# Shaping a nanobody interface against FliE

The target is the flagellar hook-basal body complex protein FliE from Sulfurihydrogenibium, and the binder is a 112-residue nanobody. Nothing here was measured at the bench: the structures and all effects on binding are a model's predictions.

Target sequence: MKVEGLNTLPLKIDQETQINSQEKQSFADILKNFIQDVNNDLLTAKQVGQDLAVGKVENIQEAMYLIEKADISFKLLTEIRNKALEAYQEIMRMQV

Starting nanobody: EVQLVESGGGLVQAGGSLRLSCVASGIKLGIYYQAWYRQPPGNERDWVATIGVLSTEYADSVKGRFTVSRDNAKNTLYLQMNSLEPEDTATYYCWDDSRDIWGQGTLVTVSS

Predicted starting complex, target first:
């Protein structure tokens, strides 16, 4: 389950701001890695849920943990997207 | 670059044991399904075993004799083969679901 809108919005590096290469690269890398981690958690939870439904999972407690982890990870990503949108909207309201 | 490299194949007598390894680079194992397949001489590639995040599954012909496992810290997939039979003679390949990639294969020959 991909969050295409979040991936596009948080990773877009805007040319209107002057960010040095190290800072810009570090922020983009951190965000990219976090999005990848959330995507991996969601994919893991999907696979575990499918396997659980057909009786292929022995460790039910670990399955439930992984499903819960993915839910938490997605909620965190959603909050980060919302904060980034708020910041972008504040910048756009400031006018040049 | 994404690669899977199998090793551990060789010649073994019937009833013997062998452990295959598949080292991955460029991808992280343990998120998607990984599998072992084998191709007997002159035949098509057959499924052997699959390992998921919390699951394993085996072809009927190897169930109870083969064990698939994964060491996520070493990014390595294993196939422990016990009670080998001449019919197990094949080139064994590891496969990763995330990139739909295959290793180059390792030959296992089981002699009578």
């Amino acid at each position: 389950m991909k969050v295409e809108g979040l991936n596009t919005l948080p990773l877009k590096i805007d040319q209107e701001t002057q960010i040095n290469s190290q800072e810009k690269q570090s922020f983009a890398d951190i965000l990219k890695n976090f999005i990848q981690d959330v995507n991996n958690d969601l994919l893991t939870a999907k696979q575990v849920g499918q396997d659980l439904a057909v009786g292929k999972v022995e460790n039910i407690q670990e399955a439930m943990y992984l499903i819960e982890k993915a839910d938490i990870s997605f909620k965190l990503l959603t909050e980060i997207r919302n904060k980034a949108l708020e910041a972008y909207q504040e910048i756009m309201r400031m006018q040049v | 670059e994404v690669q899977l490299v199998e090793s551990g194949g060789g010649l073994v007598q019937a009833g013997g044991s062998l452990r295959l390894s598949c080292v991955a680079s460029g991808i992280k194992l343990g998120i998607y399904y990984q599998a072992w397949y084998r191709q007997p001489p002159g035949n098509e590639r057959d499924w052997v075993a699959t390992i998921g995040v919390l699951s394993t599954e085996y072809a009927d012909s190897v169930k109870g004799r083969f064990t698939v496992s994964r060491d996520n810290a070493k990014n390595t997939l294993y196939l422990q083969m016990n009670s080998l039979e001449p019919e197990d003679t094949a080139t064994y390949y590891c496969w990763d679901d995330s990139r739909d990639i295959w290793g180059q294969g390792t030959l296992v020959t089981v002699s009578s």

Residues are numbered sequentially along each chain, not by an antibody scheme, and those labelled "target" belong to FliE while all others belong to the nanobody.

The starting design lies against a mostly helical surface. In CDR1, I31 rests on target N40, Y32 on target L43, and Y33 on target Q47 and D51, with a hydrogen bond to the latter. In CDR2, V53 packs against target T44, Q47 and V48 and makes a backbone hydrogen bond to target Q47. L54 sits among target V48, V57, E62, A63 and L66. S55 touches target D51 and K56 and hydrogen-bonds to the aspartate, while E57 forms a salt bridge with the lysine.

Each trial mutates the template, meaning the best design so far, and is judged against it. Mutations carry forward only when the variant becomes the template.

## The CDR1 and CDR2 contacts

Trial 1, Y33A/S55E, gives a large predicted loss. The model cannot place the variant reliably, so only the old contacts offer clues. Both original side chains hydrogen-bond to target D51. Alanine cannot, and glutamate may bring a repelling negative charge near it, but the two effects cannot be separated.

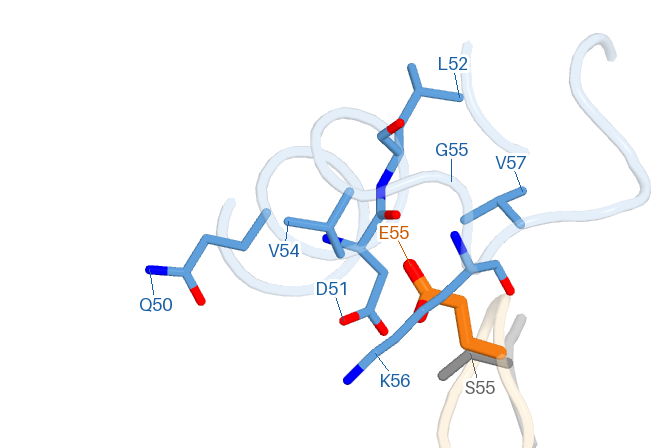
S55E laid onto the earlier design's pose near target D51 and K56, with the old side chain gray, the new one orange and target residues blue. Throughout, dashed lines are the polar contacts of just the one model drawn; the text goes by what most predictions agree on, which may be fewer bonds.

Trial 2, L54W, is predicted to destabilize the complex severely, leaving no dependable pose. Leucine occupies a largely nonpolar patch around target V48, V57, A63 and L66. Tryptophan is hydrophobic too, but its rigid double ring probably fits that space poorly.

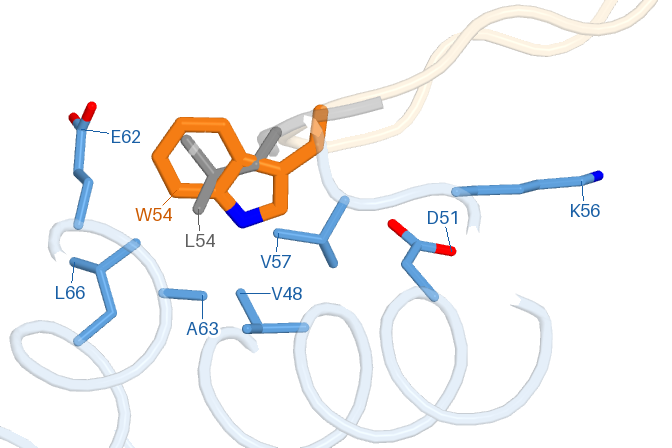
L54W among target V48, V57, E62, A63 and L66.

Trial 3, I31V/Y33Q, brings a predicted gain and becomes the template. V31 keeps the contact with target N40 and adds backbone hydrogen bonding to target T44. Q33 still packs on target Q47 but gives up tyrosine's contacts with target D51. Nearby, Y32 picks up target Q47, and S55 loses its packing while keeping its hydrogen bond. The smaller side chains may let CDR1 settle closer to the helix, though neither can be credited alone.

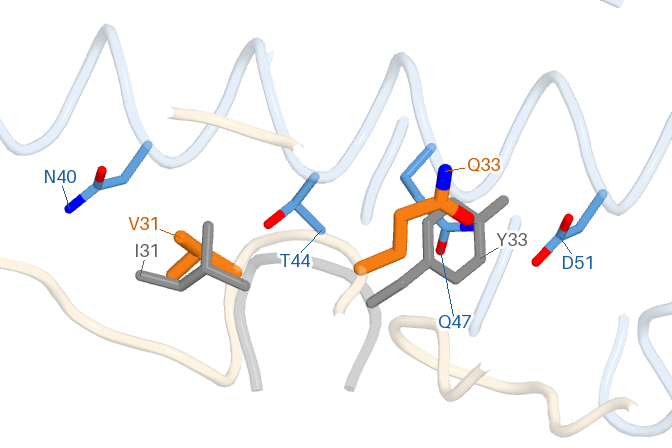
I31V/Y33Q beside target N40, T44, Q47 and D51.

In trial 4, Y32F causes a large predicted loss, and the pose becomes uncertain. Y32 packs on target L43 and Q47, and phenylalanine keeps the ring, dropping only the hydroxyl. That group makes no hydrogen bond to the target in this template, so the contacts do not explain the result.

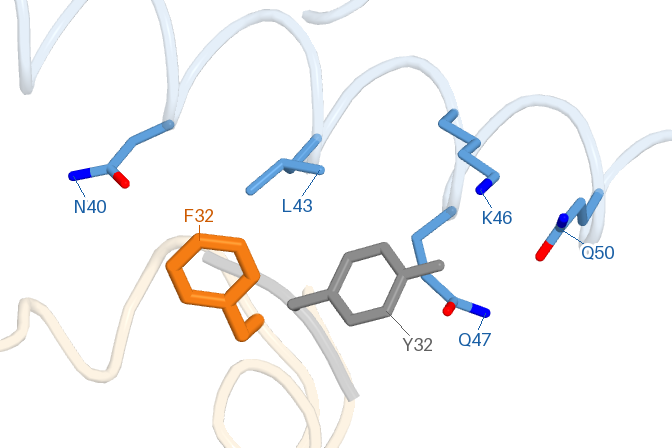
Y32F near target L43, K46, Q47 and Q50.

Trial 5, Q33H, is predicted to destabilize the complex greatly, with no trustworthy placement. Histidine may be unable to copy the way flexible glutamine lies against target Q47. Bulk alone is an unlikely cause, since the larger tyrosine fits here in the starting design.

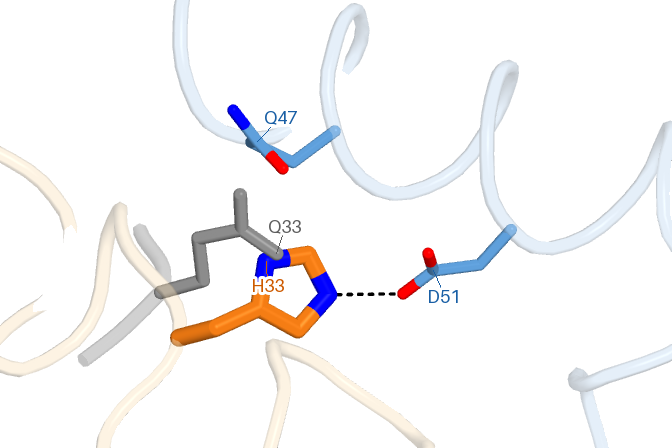
Q33H beside target Q47 and D51.

## From target N40 to the K56 loop

Trial 6, Y32I/S98N, yields a predicted loss. I32 holds on to target L43 but no longer reaches target Q47, while N98 in CDR3 only grazes target N40 and L43. The backbone-to-backbone bond from V31 to target T44 disappears, as do the Q33 packing and V53 backbone bond at target Q47. Together the mutations seem to loosen the loops around them.

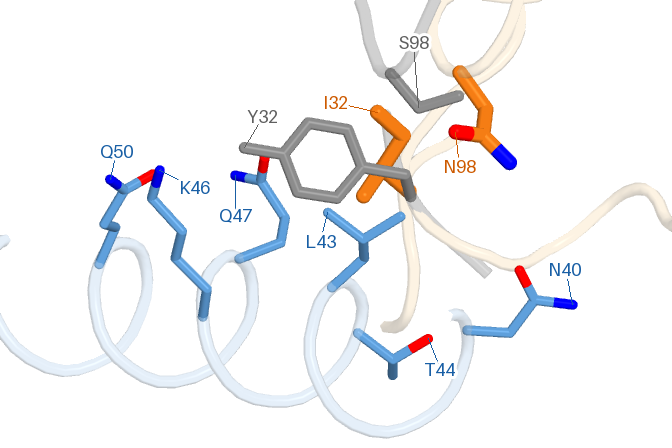
Y32I/S98N near target N40, L43, T44 and Q47.

For trial 7, L54V/S55Y, the predicted loss is large and the model finds no convincing arrangement. Valine has less reach into the nonpolar patch, and tyrosine puts a bulky ring where serine bonds to target D51. Either could be responsible.

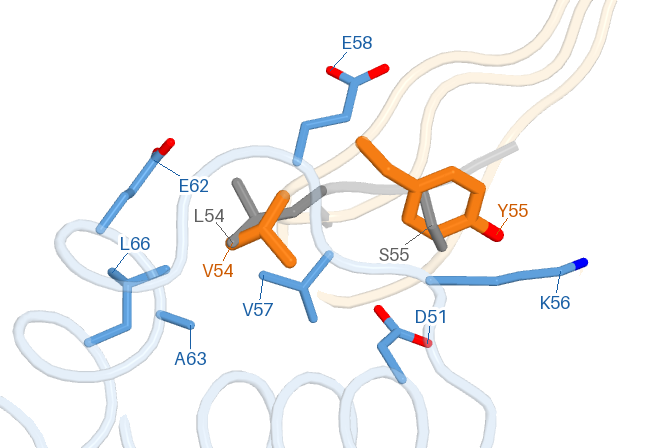
L54V/S55Y near target D51, K56, V57 and L66.

Trial 8, G52A, is predicted to destabilize the complex. Glycine just brushes target Q47, and alanine adds only a faint touch on target D51. The contacts say little about why, but glycine may allow a backbone shape or close approach that even a methyl group hinders.

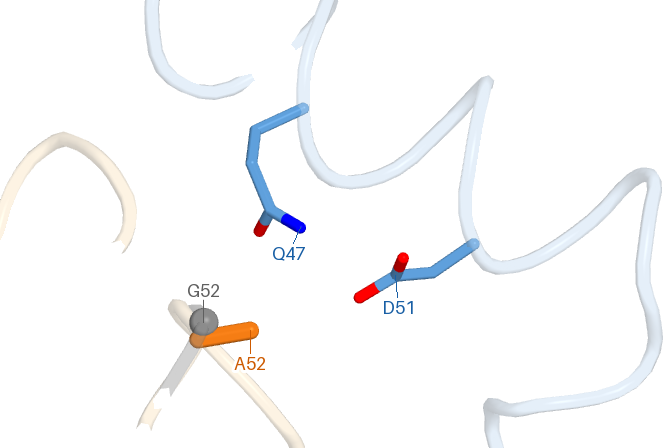
G52A beside target Q47 and D51.

Trial 9, V31F/L54R, produces a steep predicted loss without a reliable pose. Phenylalanine adds bulk where V31 lies close to target N40 and T44. Arginine brings a charge to the mostly nonpolar surroundings of L54, a plausible cost even with target E62 nearby.

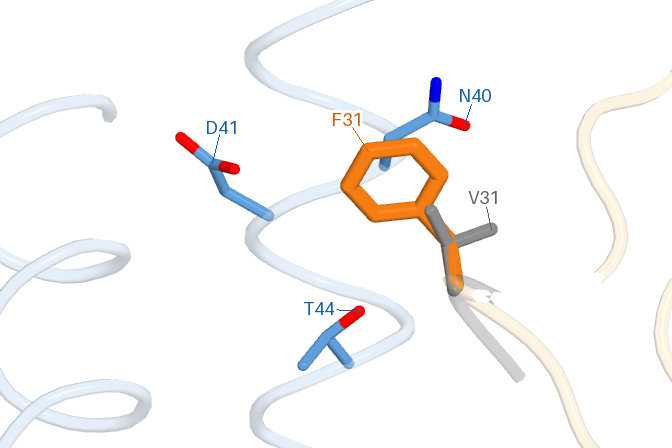
V31F laid onto the earlier design's pose near target N40, D41 and T44.

With Y32W/Q33L, trial 10 is predicted to destabilize the complex sharply, and its placement is unresolved. Both original residues pack on target Q47. One position now carries a larger ring and the other loses its polar amide, and this pairing cannot show which matters.

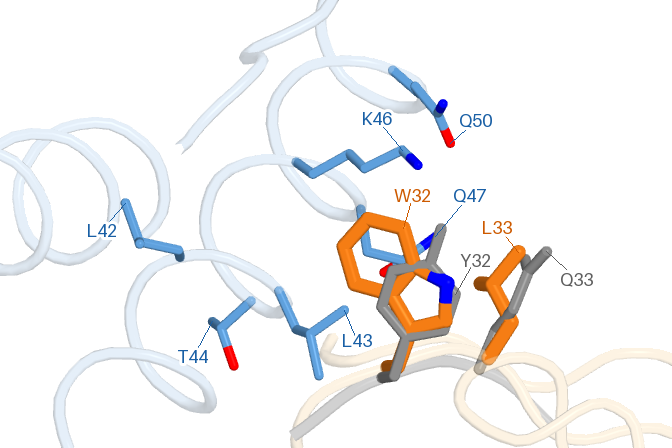
Y32W/Q33L laid onto the earlier design's pose near target L43, K46 and Q47.

Trial 11, G52V/E57Q, shows a large predicted loss and no settled binding mode. Valine adds a branched side chain where alanine is already unfavorable, and neutral glutamine cannot keep the salt bridge to target K56. The value of that bridge is not isolated.

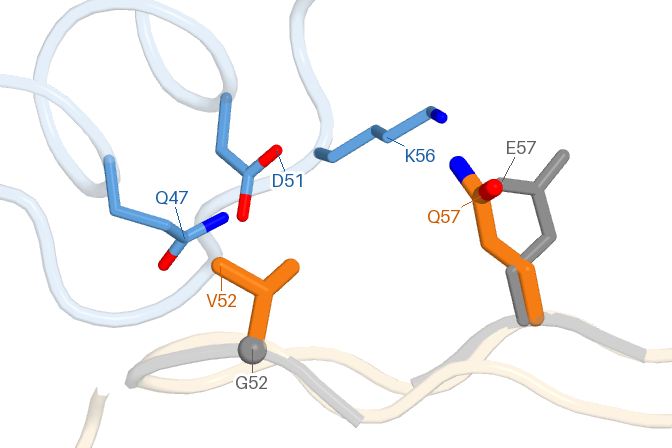
G52V/E57Q laid onto the earlier design's pose near target Q47, D51 and K56.

## CDR3 and the flanks of the interface

Trial 12, S98L, is predicted to stabilize the complex, and it joins I31V/Y33Q in the template. Serine scarcely reaches target L43, whereas leucine packs against it. Q33 also gains a hydrogen bond to target Q47, and S55 packs on target K56 again. Covering an exposed hydrophobic side chain with another is the likely benefit. In this template's modelled structure, V31 also touches target L43 and Y32 hydrogen-bonds to target Q50.

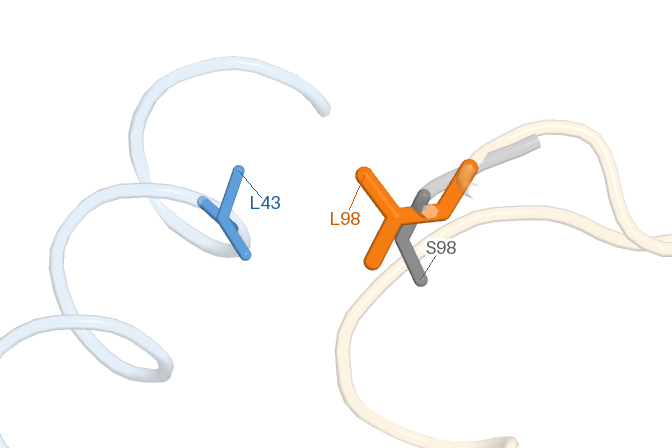
S98L beside target L43.

Trial 13, G30R/S55G, leads to a large predicted loss, with the nanobody's position in doubt. Arginine introduces a long, charged side chain where G30 skims target T44. Glycine at 55 removes the hydroxyl available to target D51 and may make CDR2 more flexible.

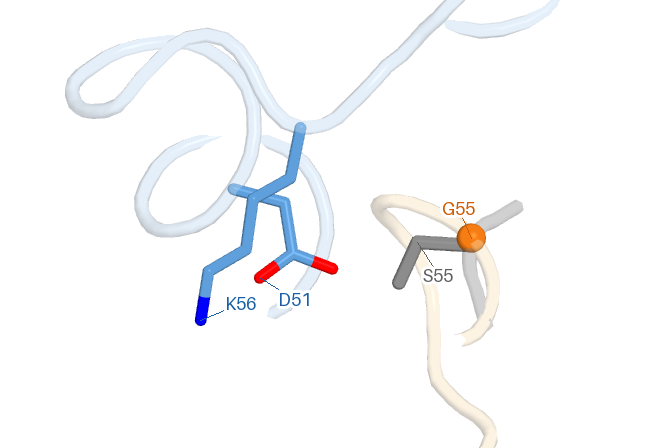
S55G laid onto the earlier design's pose near target D51 and K56.

In trial 14, G30I/L98I is predicted to destabilize the complex heavily, and no credible pose emerges. Isoleucine at 30 may restrict the CDR1 backbone. At 98 it remains hydrophobic but branches closer to the backbone than leucine, which could alter the fit on target L43. Their shares are unknown.

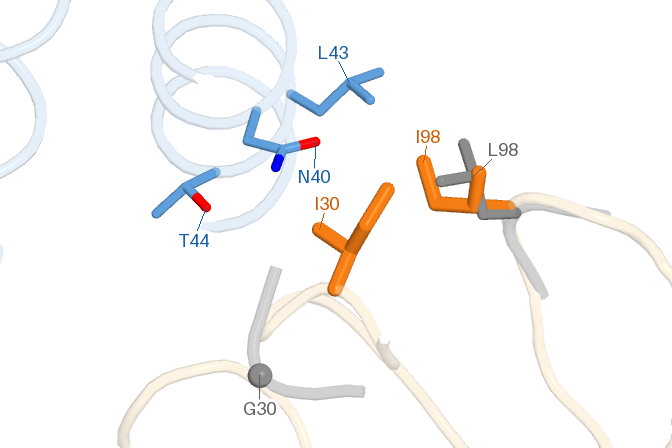
G30I/L98I laid onto the earlier design's pose near target N40, L43 and T44.

## The face around target Q47

Trial 15, Y32G/G52Q, results in a major predicted loss and an undetermined pose. It removes the side chain that spans target L43, Q47 and Q50, while adding one at position 52, where room seems scarce.

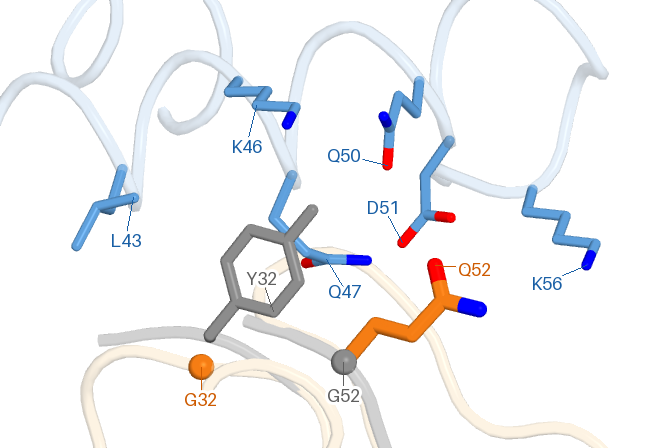
Y32G/G52Q laid onto the earlier design's pose near target L43, Q47, Q50 and D51.

Trial 16, V31H/Y32W, leaves predicted stability essentially unchanged, so the template stays. H31 keeps target N40 and hydrogen bonding to target T44 but loses target L43. W32 packs on target L43, K46 and Q47 without the bond to target Q50, and Q33 loses its contacts with target Q47. The changes appear to offset one another. Tryptophan can therefore be accommodated at 32, which points to Q33L or the different background as the difficulty in trial 10.

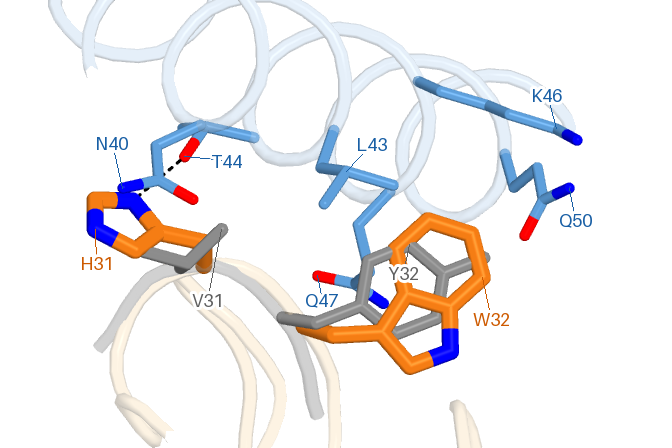
V31H/Y32W along target N40, L43, T44, K46 and Q47.

Trial 17, G52H, gives a large predicted loss. Histidine packs on and hydrogen-bonds to both target Q47 and D51, and Q33 gains a backbone bond to target Q47. However, V53 loses its backbone bond to target Q47, and S55 its bond to target D51. The new side chain seems to displace interactions that seat CDR2, showing that added contacts need not improve a design.

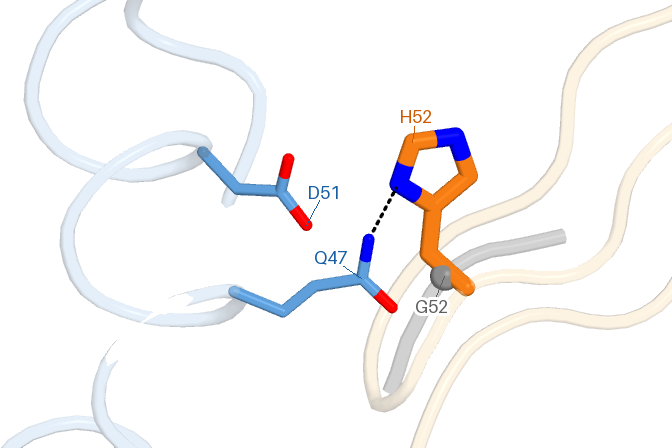
G52H beside target Q47 and D51.

Trial 18, L54G/L98W, is predicted to destabilize the complex strongly, and the model cannot position it with confidence. Glycine leaves no side chain for the patch around target V48 and L66, while tryptophan may be too bulky against target L43.

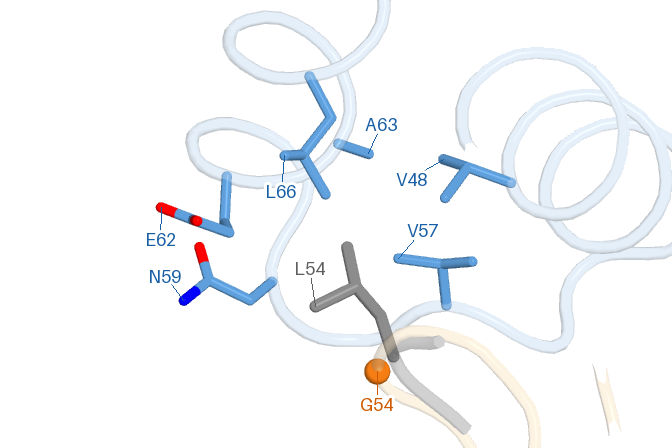
L54G laid onto the earlier design's pose among target V48, V57, E62, A63 and L66.

Trial 19, G52N/L98T, carries a large predicted loss, with no reliable structure to inspect. Asparagine probably crowds position 52 near target Q47 and D51, and the shorter, polar threonine offers less to cover target L43. Neither effect is isolated.

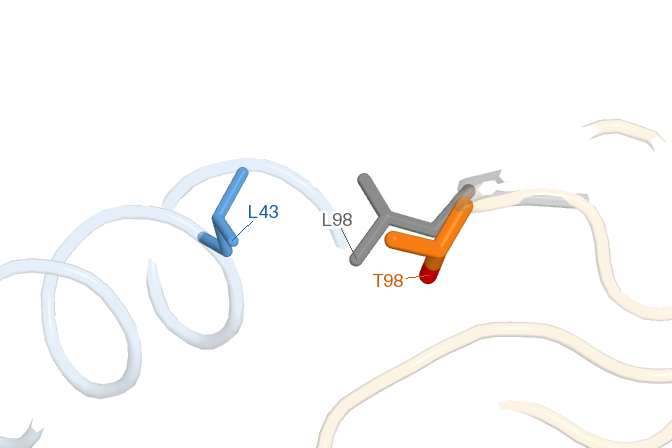
L98T laid onto the earlier design's pose beside target L43.

## The whole interface

The best design is the template from trial 12, carrying I31V/Y33Q/S98L. It shows a predicted gain over the start, and the model is moderately confident of its interface.

Final nanobody: EVQLVESGGGLVQAGGSLRLSCVASGIKLGVYQQAWYRQPPGNERDWVATIGVLSTEYADSVKGRFTVSRDNAKNTLYLQMNSLEPEDTATYYCWDDLRDIWGQGTLVTVSS

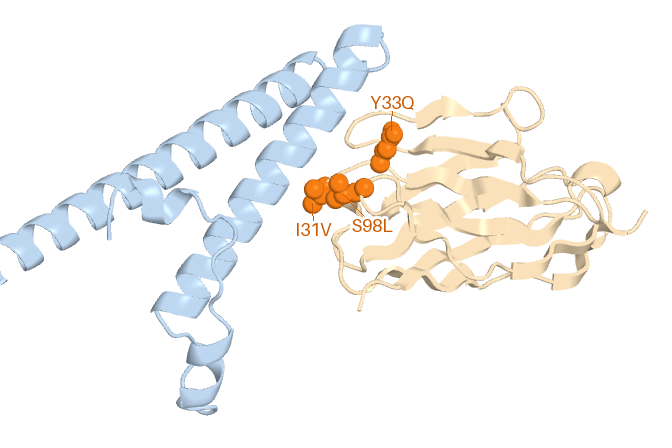
The final complex, with the target pale blue, the nanobody pale orange and the side chains that differ from the start as orange spheres.

## What FliE wants from a binder

The predictions favor a leucine at each of two hydrophobic sites: L54 in the patch around target V48, V57, A63 and L66, and L98 against target L43. Every variant that replaces either leucine fares much worse, although only L54W tests a replacement alone.

Between these sites, they favor close contact with the helix. V31 allows backbone bonding to target T44, flexible, polar Q33 meets target Q47, and V53 packs on target T44, Q47 and V48. Position 32 suits a large aromatic with a hydrogen-bonding group: tyrosine, or tryptophan when paired with H31. At the polar edge, small S55 bonds to target D51 and acidic E57 pairs with target K56, though neither is tested separately.

The predictions argue against any side chain tried at position 52, phenylalanine at 32 and histidine at 33. On weaker evidence from paired mutations, they also favor keeping glycine at 30. Above all, they favor new contacts that leave the existing hydrogen bonds along the helix in place.